# Reading an antibody interface with a YjbQ family protein, substitution by substitution

The target is a bacterial YjbQ family protein, or possibly one domain of it: MESFTVDTPGRDGMVEITDRVAQAISRSARRGGVAQIFVMHTTAGLCVNENADPDVVHDLLKEFDRLFPWEQPFHRHAEGNTAAHAKAILTGNSIAVPLRRNGRLDLGTWQGIYLCEFDGPRTRTVKVVVLEEANDDKID

The starting binder is an antibody Fv: VH: EVKLEESGGGLVQPGGSMKLSCAASGFKFSNFVIDWVRQSPEKGLEWVAEIDKSNGDIAIHYAESVKGRFTVSRDDSKSSVYLQMNSLRAEDTGIYYCSGDNFDYWGQGTLVTVSA VL: QVVLTQSPGIMSASPGEKVTITCSASSSAGAIYWFQQKPGTSPKLWIYSTSKLASGVPARFRGSGSGTSYSLTISRMEAEDAATYYCQQRLLNTYTFGGGTKLEIK

Predicted complex (target, then binder):
């Protein structure tokens, strides 16, 4: 199991971590399987999304703010960050990415792995576990 | 028992072409990775190209030094991978290995000599 | 592209001597793989994922390192360990090898 940290710059943001995940899995992945990725926080999430047009990130953050405004009269949580908890639940705290036969992340051309910050700036911890598939490709 | 056997090497003039073959046995070809690696006294081991087939999806990558000149192909019915080498240069001289299953298995190599 | 620099290029060791071969990467490599090659033979995978021994590799071999600095260590040199050792990185879509270290027995 591998671990790394990400410094996030603002209250809301999406930080591409594809290369960090690739470095982390290279220490254990050398065959096909799955990379399980987990963020160790209740106010940050993970997703796979388009990494080619930064306007997608801008638009998504606006959509999240429309769904979960920062303040609502019914929020009782003392820290005042219920919106961040809601956004984190919506994106989820884990994703699974398949590995190619050569151990590399099997992502489409425009896909990136993002850490989604909803209550920053903060230092966030990401964990990566490689689950190797059984090696049944040999012929007796 | 996994076995890899390269063939097709020999002497060729600069600017010429040559096709190498890598025959594999003991290996499930529906999901495979084959890499071409060459070796010379001047440069040691140098990765050349990779053909990766994962769940029917093929990805091919080339070292920058051979991109545009070399082409990898495969023939599943013959359990073989090929390296077509064009516009050969003296610096392409070396022993060419095919390596399988993420460099776990290596053939014995085939010598390519590019000389005037 | 990650460049690997091995040191030393050539070395000799007496039987029973501890041997250390280094592999420096121009940027973080994630993991390093080691290959042993004897004259007239193909390379063999020797150490994978930085520290794991390939099948049949004697326990006197050890791999270690992280980031840009990696090493292969033999706790006690044996005559059959004389060979050339290459390090390799596999980050992203490229593979690069170090220049090799020729290890000779005294």
């Amino acid at each position: 199991m591998e671990s790394f940290t990400v410094d996030t710059p603002g209250r809301d943001g999406m930080v591409e971590i594809t290369d960090r995940v690739a470095q982390a899995i290279s220490r254990s992945a050398r065959r096909g399987g799955v990379a399980q990725i987990f963020v160790m926080h209740t106010t940050a999430g993970l997703c796979v999304n388009e990494n080619a047009d930064p306007d997608v990130v801008h638009d998504l953050l606006k959509e999240f703010d429309r769904l979960f405004p920062w303040e609502q009269p019914f929020h009782r949580h003392a820290e005042g960050n219920t919106a961040a908890h809601a956004k984190a639940i919506l994106t989820g705290n884990s994703i699974a990415v398949p590995l190619r036969r050569n151990g590399r992340l099997d992502l489409g051309t425009w896909q990136g792995i993002y850490l989604c910050e909803f209550d920053g700036p903060r230092t966030r911890t990401v964990k990566v576990v490689v689950l190797e598939e059984a090696n049944d490709d040999k012929i007796d | 028992e996994v076995k890899l056997e390269e063939s097709g090497g020999g002497l060729v003039q600069p600017g010429g072409s040559m096709k190498l073959s890598c025959a594999a046995s003991g290996f499930k070809f529906s999901n495979f990775v084959i890499d071409w690696v060459r070796q010379s006294p001047e440069k040691g081991l140098e990765w050349v190209a990779e053909i990766d087939k994962s769940n029917g999806d093929i990805a091919i990558h080339y070292a920058e030094s051979v991109k545009g000149r070399f082409t990898v192909s495969r023939d599943d019915s013959k359990s073989s991978v090929y390296l077509q080498m064009n516009s050969l240069r003296a610096e392409d001289t070396g022993i060419y290995y095919c390596s399988g299953d993420n460099f776990d298995y290596w053939g014995q190599g085939t010598l390519v000599t590019v000389s005037a | 592209q990650v460049v690997l620099t091995q040191s030393p290029g050539i070395m000799s060791a007496s039987p029973g001597e501890k041997v250390t071969i280094t592999c420096s990467a121009s940027s973080s490599a994630g993991a390093i793989y080691w290959f042993q090659q004897k004259p007239g033979t193909s390379p063999k995978l020797w150490i994978y994922s930085t520290s794991k021994l390939a099948s049949g590799v004697p326990a006197r071999f050890r791999g270690s390192g992280s980031g840009t600095s990696y090493s292969l260590t033999i706790s006690r040199m044996e005559a059959e360990d004389a060979a050339t050792y290459y390090c390799q990185q596999r980050l992203l879509n490229t593979y690069t090898f170090g220049g090799g270290t020729k290890l000779e027995i005294k």

Binder residues carry HC for the heavy chain or LC for the light chain, and all others belong to the target. Numbering runs sequentially along each chain. Every structure and binding change here is a computational prediction, not an observation.

The site is rich in arginine. The target's Arg30–Arg31 loop faces CDR-H3, its loop from Arg100 to Arg104 meets CDR-H2 and CDR-L3, and its tail around Asp137 lies along CDR-H1. A helix bearing Gln23 and Arg27 borders the light chain. Each design is built on, and compared with, the best so far: the incumbent.

## HC Asp104Asn

In CDR-H3, HC Asp104 forms salt bridges with target Arg30 and Arg31. Is an asparagine here likely to gain or lose affinity?

Result: Likely to lose it. Asparagine keeps no steady target contact. It is nearly the same shape as aspartate, so the missing negative charge is the probable cause.

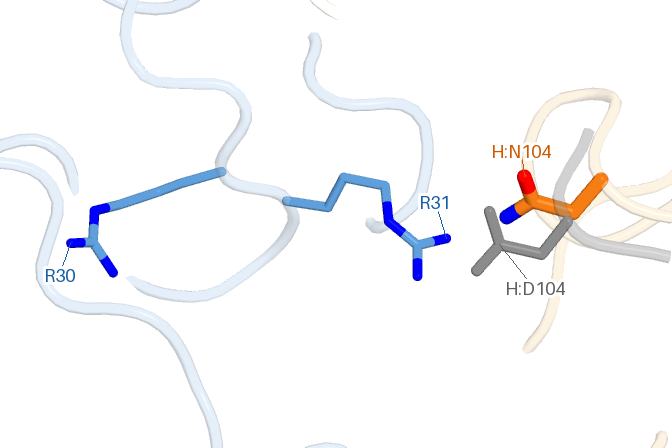
HC Asp104Asn beside target Arg30 and Arg31, with the old side chain gray, the new one orange and target residues blue. Dashes in these pictures mark polar contacts in a single prediction; the text goes by what most predictions agree on, which may be fewer bonds.

## HC Asn31Pro and HC Asp52Arg

HC Asn31 in CDR-H1 grazes target Arg101 and Asp137, while HC Asp52 in CDR-H2 packs against Arg100 and forms a salt bridge with it. If both substitutions were made, would the binder lose grip?

Result: Yes, its predicted grip loosens greatly, and no reliable pose emerges. The new arginine may repel target Arg100, and proline may distort CDR-H1, but their effects cannot be separated.

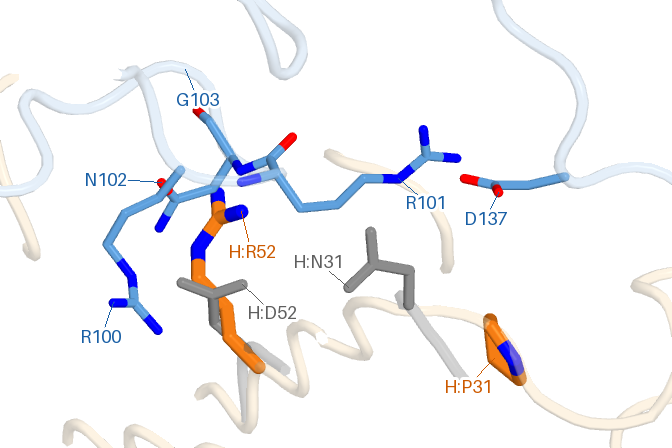
HC Asn31Pro and HC Asp52Arg overlaid on the incumbent's pose, near target Arg100, Arg101, Asn102 and Asp137.

## HC Asp52Glu

HC Asp52, paired with target Arg100, now becomes the longer acid. Gain, loss or no change?

Result: A predicted gain, and this design becomes the incumbent. Glutamate keeps the packing and salt bridge. HC Asn55 adds hydrogen bonds to target Asp106 and the Leu99 backbone, and HC Asn31 packs against Arg101, though HC Asn102 stops packing against target Asn102. The extra reach may let CDR-H2 settle more comfortably.

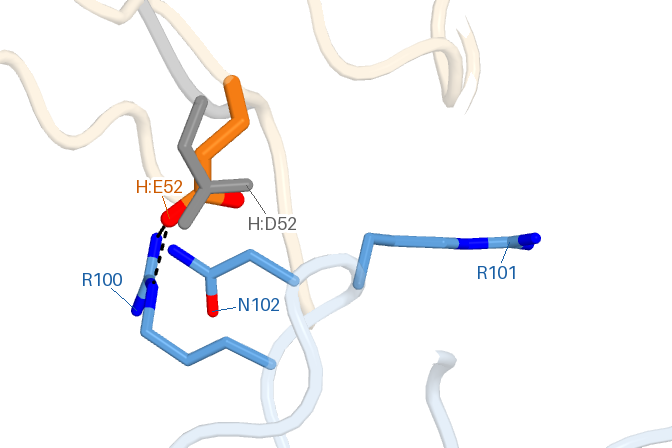
HC Asp52Glu with target Arg100, Arg101 and Asn102.

## LC Arg90Lys

LC Arg90 in CDR-L3 sits near the like charge of target Arg30 and makes a backbone hydrogen bond to Arg104. Does lysine weaken binding?

Result: No, predicted binding looks about the same, and the incumbent stays. Lysine hydrogen-bonds to the backbone of target Asn102 and packs against Arg104. Its charge now lies near Arg104, so one repulsion may simply replace another.

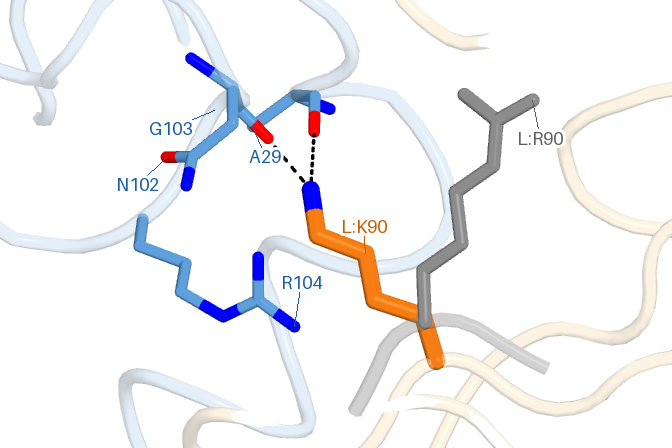
LC Arg90Lys with target Asn102, Gly103 and Arg104.

## HC Asn102Trp

HC Asn102 in CDR-H3 hydrogen-bonds to the backbone of target Arg30 and Arg101, linking their loops. Relative to the incumbent, would tryptophan be expected to raise or lower binding?

Result: Lower it, most likely by a wide margin. The complex has no dependable pose. A large ring probably cannot fit between the loops or reproduce the amide's hydrogen bonds.

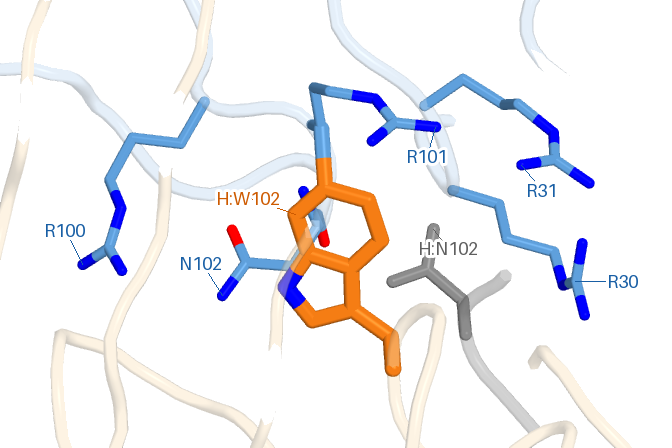
HC Asn102Trp with target Arg30, Arg31, Arg100, Arg101 and Asn102.

## HC Asn102Tyr

The same backbone-binding asparagine becomes tyrosine, which is smaller than tryptophan and carries a hydroxyl. Is this variant likely to gain or lose affinity?

Result: Likely to lose a great deal, again without a trustworthy pose. A hydroxyl at the far end of a ring seems a poor replacement for a short amide.

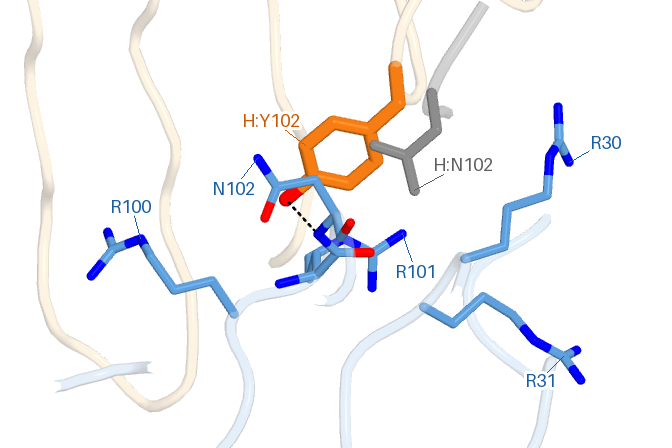
HC Asn102Tyr with target Arg30, Arg31, Arg100, Arg101 and Asn102.

## HC Gly26Ala

HC Gly26 in CDR-H1 shares a backbone hydrogen bond with Ile139 in the target's tail. With alanine here, would the binder lose grip?

Result: No, its modelled grip stays about the same, and the incumbent remains. Alanine loses that bond and only brushes Asp137 and Lys138, while LC Ala31 and LC Tyr33 gain packing on Arg27 and Arg30. The bond may be worth little, or those gains may offset it.

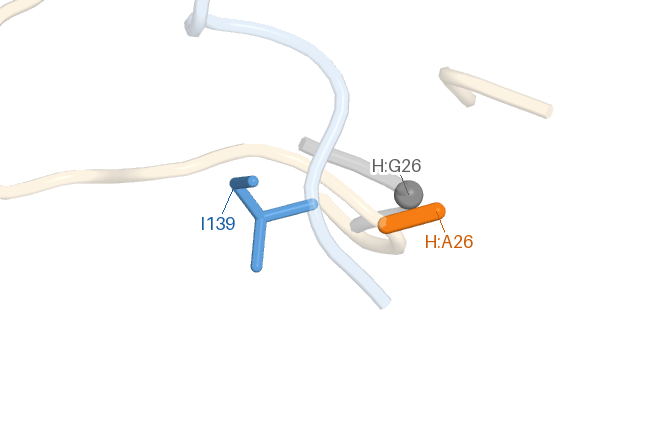
HC Gly26Ala beside target Ile139.

## HC Asn102Tyr and LC Leu91Ile

HC Asn102 holds the backbone of target Arg30 and Arg101, and LC Leu91 in CDR-L3 packs against Gln23. Gain, loss or no change from substituting both?

Result: A large predicted loss, with no credible pose. The tyrosine does this alone, so we learn little about isoleucine except that it offers no rescue.

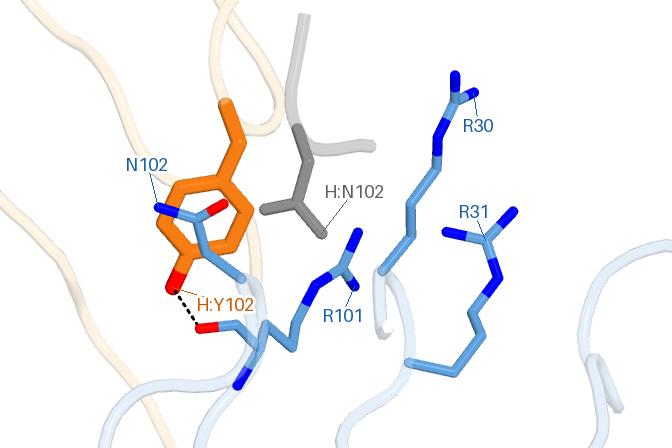
HC Asn102Tyr with target Arg30, Arg31, Arg101 and Asn102.

## HC Glu52Tyr and HC Ala59Gln

In CDR-H2, HC Glu52 packs and pairs its charge with target Arg100, which HC Ala59 scarcely reaches. Do these substitutions weaken binding?

Result: Yes, they are predicted to. Tyrosine packs against target Arg100, Arg101 and Asn102 and hydrogen-bonds to the last, while glutamine stays marginal. However, Arg100 loses its salt bridges to both HC position 52 and HC Asp57. Broader packing probably cannot replace charge pairing, though neither substitution is tested alone.

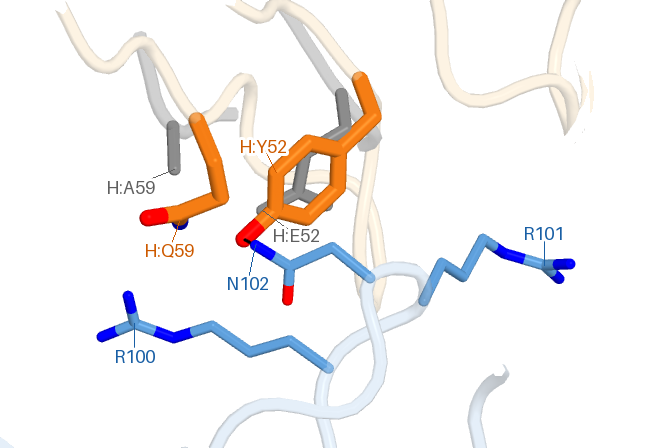
HC Glu52Tyr and HC Ala59Gln with target Arg100, Arg101 and Asn102.

## LC Leu92Tyr and LC Asn93Thr

In CDR-L3, the backbone of LC Leu92 hydrogen-bonds to target Arg104, which LC Asn93 only skims. Would this pair be expected to raise or lower binding?

Result: Raise it, most likely, and this design is the new incumbent. Both new residues bond to Arg104 through their backbones, while LC Thr94 stops doing so. HC Glu52 also gains packing on target Asn102. The loop may fit Arg104 better, but neither substitution can claim the credit alone.

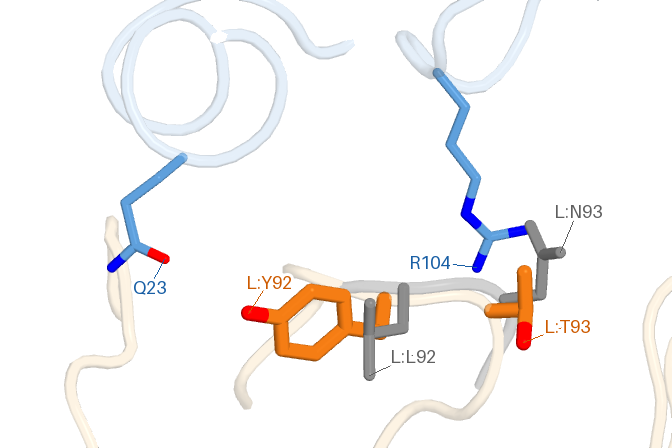
LC Leu92Tyr and LC Asn93Thr with target Gln23 and Arg104.

## LC Gly30Glu

LC Gly30 in CDR-L1 lightly touches Gln23, Ser26 and Arg27 on the target's helix. Is glutamate likely to gain or lose affinity?

Result: Likely neither; affinity probably holds, and the incumbent stands. Glutamate packs against Gln23 but forms no salt bridge with Arg27, and LC Ser28 loses its hydrogen bond to Gln23. The exchange looks roughly even.

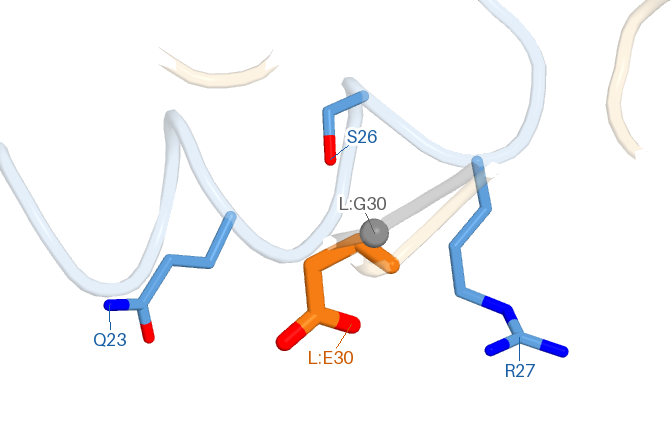
LC Gly30Glu with target Gln23, Ser26 and Arg27.

## LC Thr94Pro

LC Thr94 in CDR-L3 now makes only glancing contact with target Arg104. If it became proline, would the binder lose grip?

Result: No, its grip is predicted to tighten, and this design takes over as incumbent. Proline has no lasting target contact. A backbone bond to Arg104 shifts from LC Tyr92 to LC Leu91, and LC Tyr95 stops packing there. These contacts do not explain the gain; proline may stiffen the loop in a useful shape.

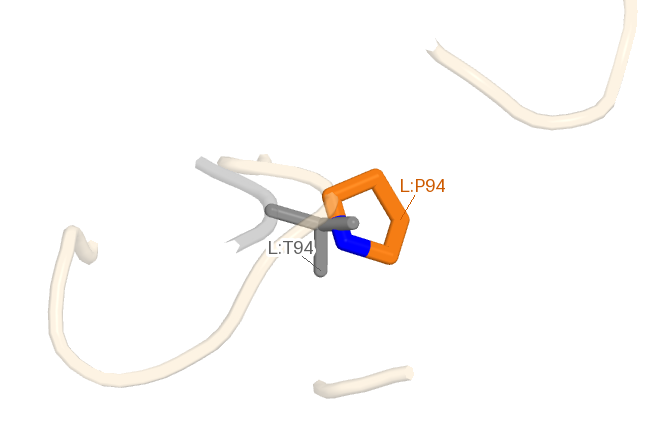
LC Thr94Pro, with no target residue close enough to draw.

## HC Ser54Arg

HC Ser54 in CDR-H2 packs against target Arg100 and hydrogen-bonds to the Arg101 backbone. Gain, loss or no change from arginine?

Result: A large computed loss. Arginine forms a salt bridge with target Asp106 but gives up serine's contacts. HC Asp57 loses its backbone bond to Arg100, and HC Val33 and HC Glu52 stop packing on target Asn102. The long side chain probably disrupts a close fit.

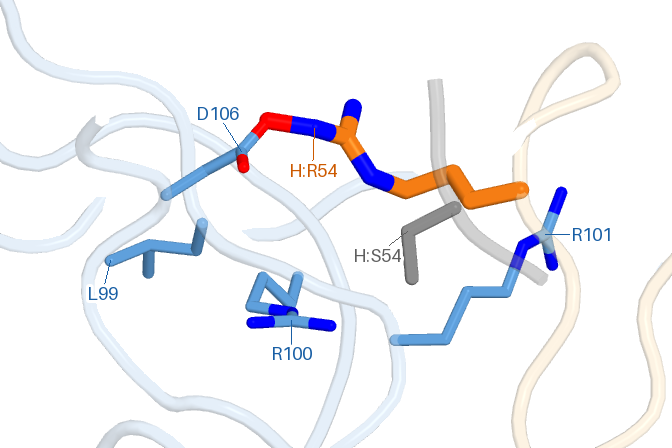
HC Ser54Arg with target Leu99, Arg100, Arg101 and Asp106.

## HC Phe27Trp

HC Phe27 in CDR-H1 packs against target Asp137. Does tryptophan weaken binding?

Result: No, modelled binding looks essentially unaffected, so the incumbent is kept. Tryptophan packs on the same residue, and HC Lys28 adds a hydrogen bond to the Asp136 backbone. This edge seems to accept either ring.

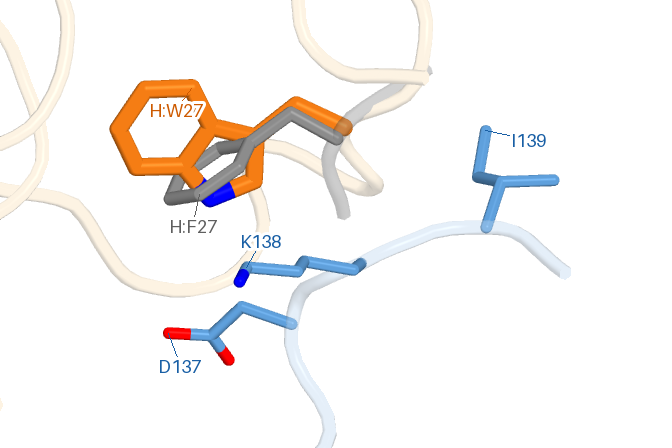
HC Phe27Trp with target Asp137, Lys138 and Ile139.

## HC Lys53Arg and LC Tyr33Asp

HC Lys53 in CDR-H2 has only faint contact with target Arg101, while LC Tyr33 in CDR-L1 packs against Arg30. Would the two substitutions be expected to raise or lower binding?

Result: Lower it, most likely. The arginine remains peripheral, the aspartate trades packing for a salt bridge with Arg30, and HC Glu52 loses its packing on target Asn102. Arg30 already has an acidic partner in HC Asp104 and may benefit more from a ring, although either substitution could be responsible.

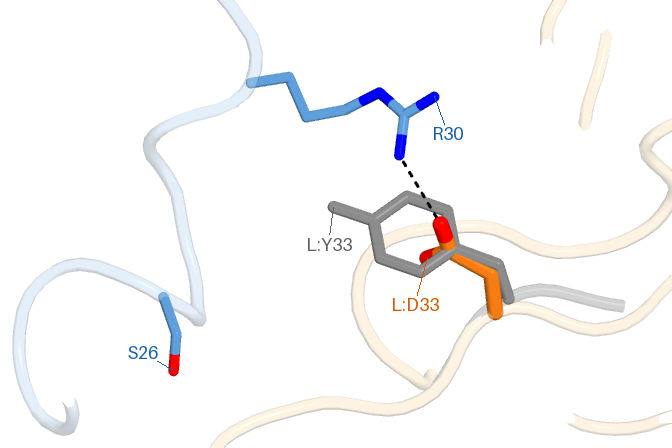
LC Tyr33Asp with target Ser26 and Arg30.

## HC Ser54Ile

HC Ser54, which rests on target Arg100 and bonds to the Arg101 backbone, now becomes a branched hydrophobic residue. Is the variant likely to gain or lose affinity?

Result: Likely to lose it, and heavily. Isoleucine still packs against Arg100 but lacks the hydrogen bond, and HC Asp57 loses its salt bridge and backbone bond to Arg100. Together with the arginine variant, this suggests the position needs serine's small size, its hydroxyl, or both.

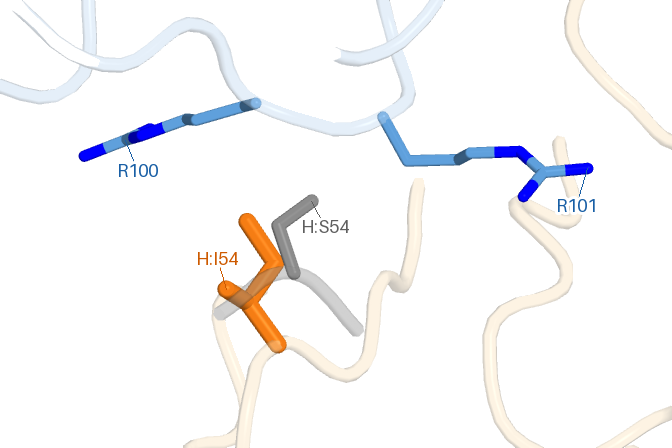
HC Ser54Ile with target Arg100 and Arg101.

## What the target wants from a binder

The best design carries HC Asp52Glu, LC Leu92Tyr, LC Asn93Thr and LC Thr94Pro. It is predicted to bind far better than the start, with a confidently modelled interface.

Its sequence is: VH: EVKLEESGGGLVQPGGSMKLSCAASGFKFSNFVIDWVRQSPEKGLEWVAEIEKSNGDIAIHYAESVKGRFTVSRDDSKSSVYLQMNSLRAEDTGIYYCSGDNFDYWGQGTLVTVSA VL: QVVLTQSPGIMSASPGEKVTITCSASSSAGAIYWFQQKPGTSPKLWIYSTSKLASGVPARFRGSGSGTSYSLTISRMEAEDAATYYCQQRLYTPYTFGGGTKLEIK

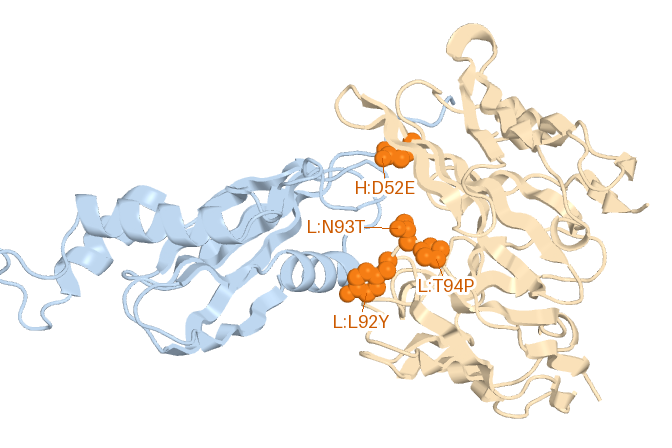
The whole final complex, with the target pale blue, the binder pale orange and side chains that differ from the start as orange spheres.

The predictions favor well-placed acids facing the target's arginines: HC Asp104 at Arg30 and Arg31, and glutamate at HC position 52, beside HC Asp57, at Arg100. They also favor small polar side chains that bond to the target's backbone, namely HC Ser54 and HC Asn102.

On the light chain, they favor a CDR-L3 with Tyr92, Thr93 and Pro94, in which the loop's backbone holds target Arg104. In the final model LC Tyr92 also hydrogen-bonds to target Asp19, and LC Tyr33 packs against Arg30. HC positions 26 and 27 and LC positions 30 and 90 tolerate the substitutions tried without clear benefit.

The predictions argue against bulky residues at HC positions 54 and 102, and against removing the negative charge at HC position 104 and probably 52. A new salt bridge is unlikely to help if it costs the close fit already there.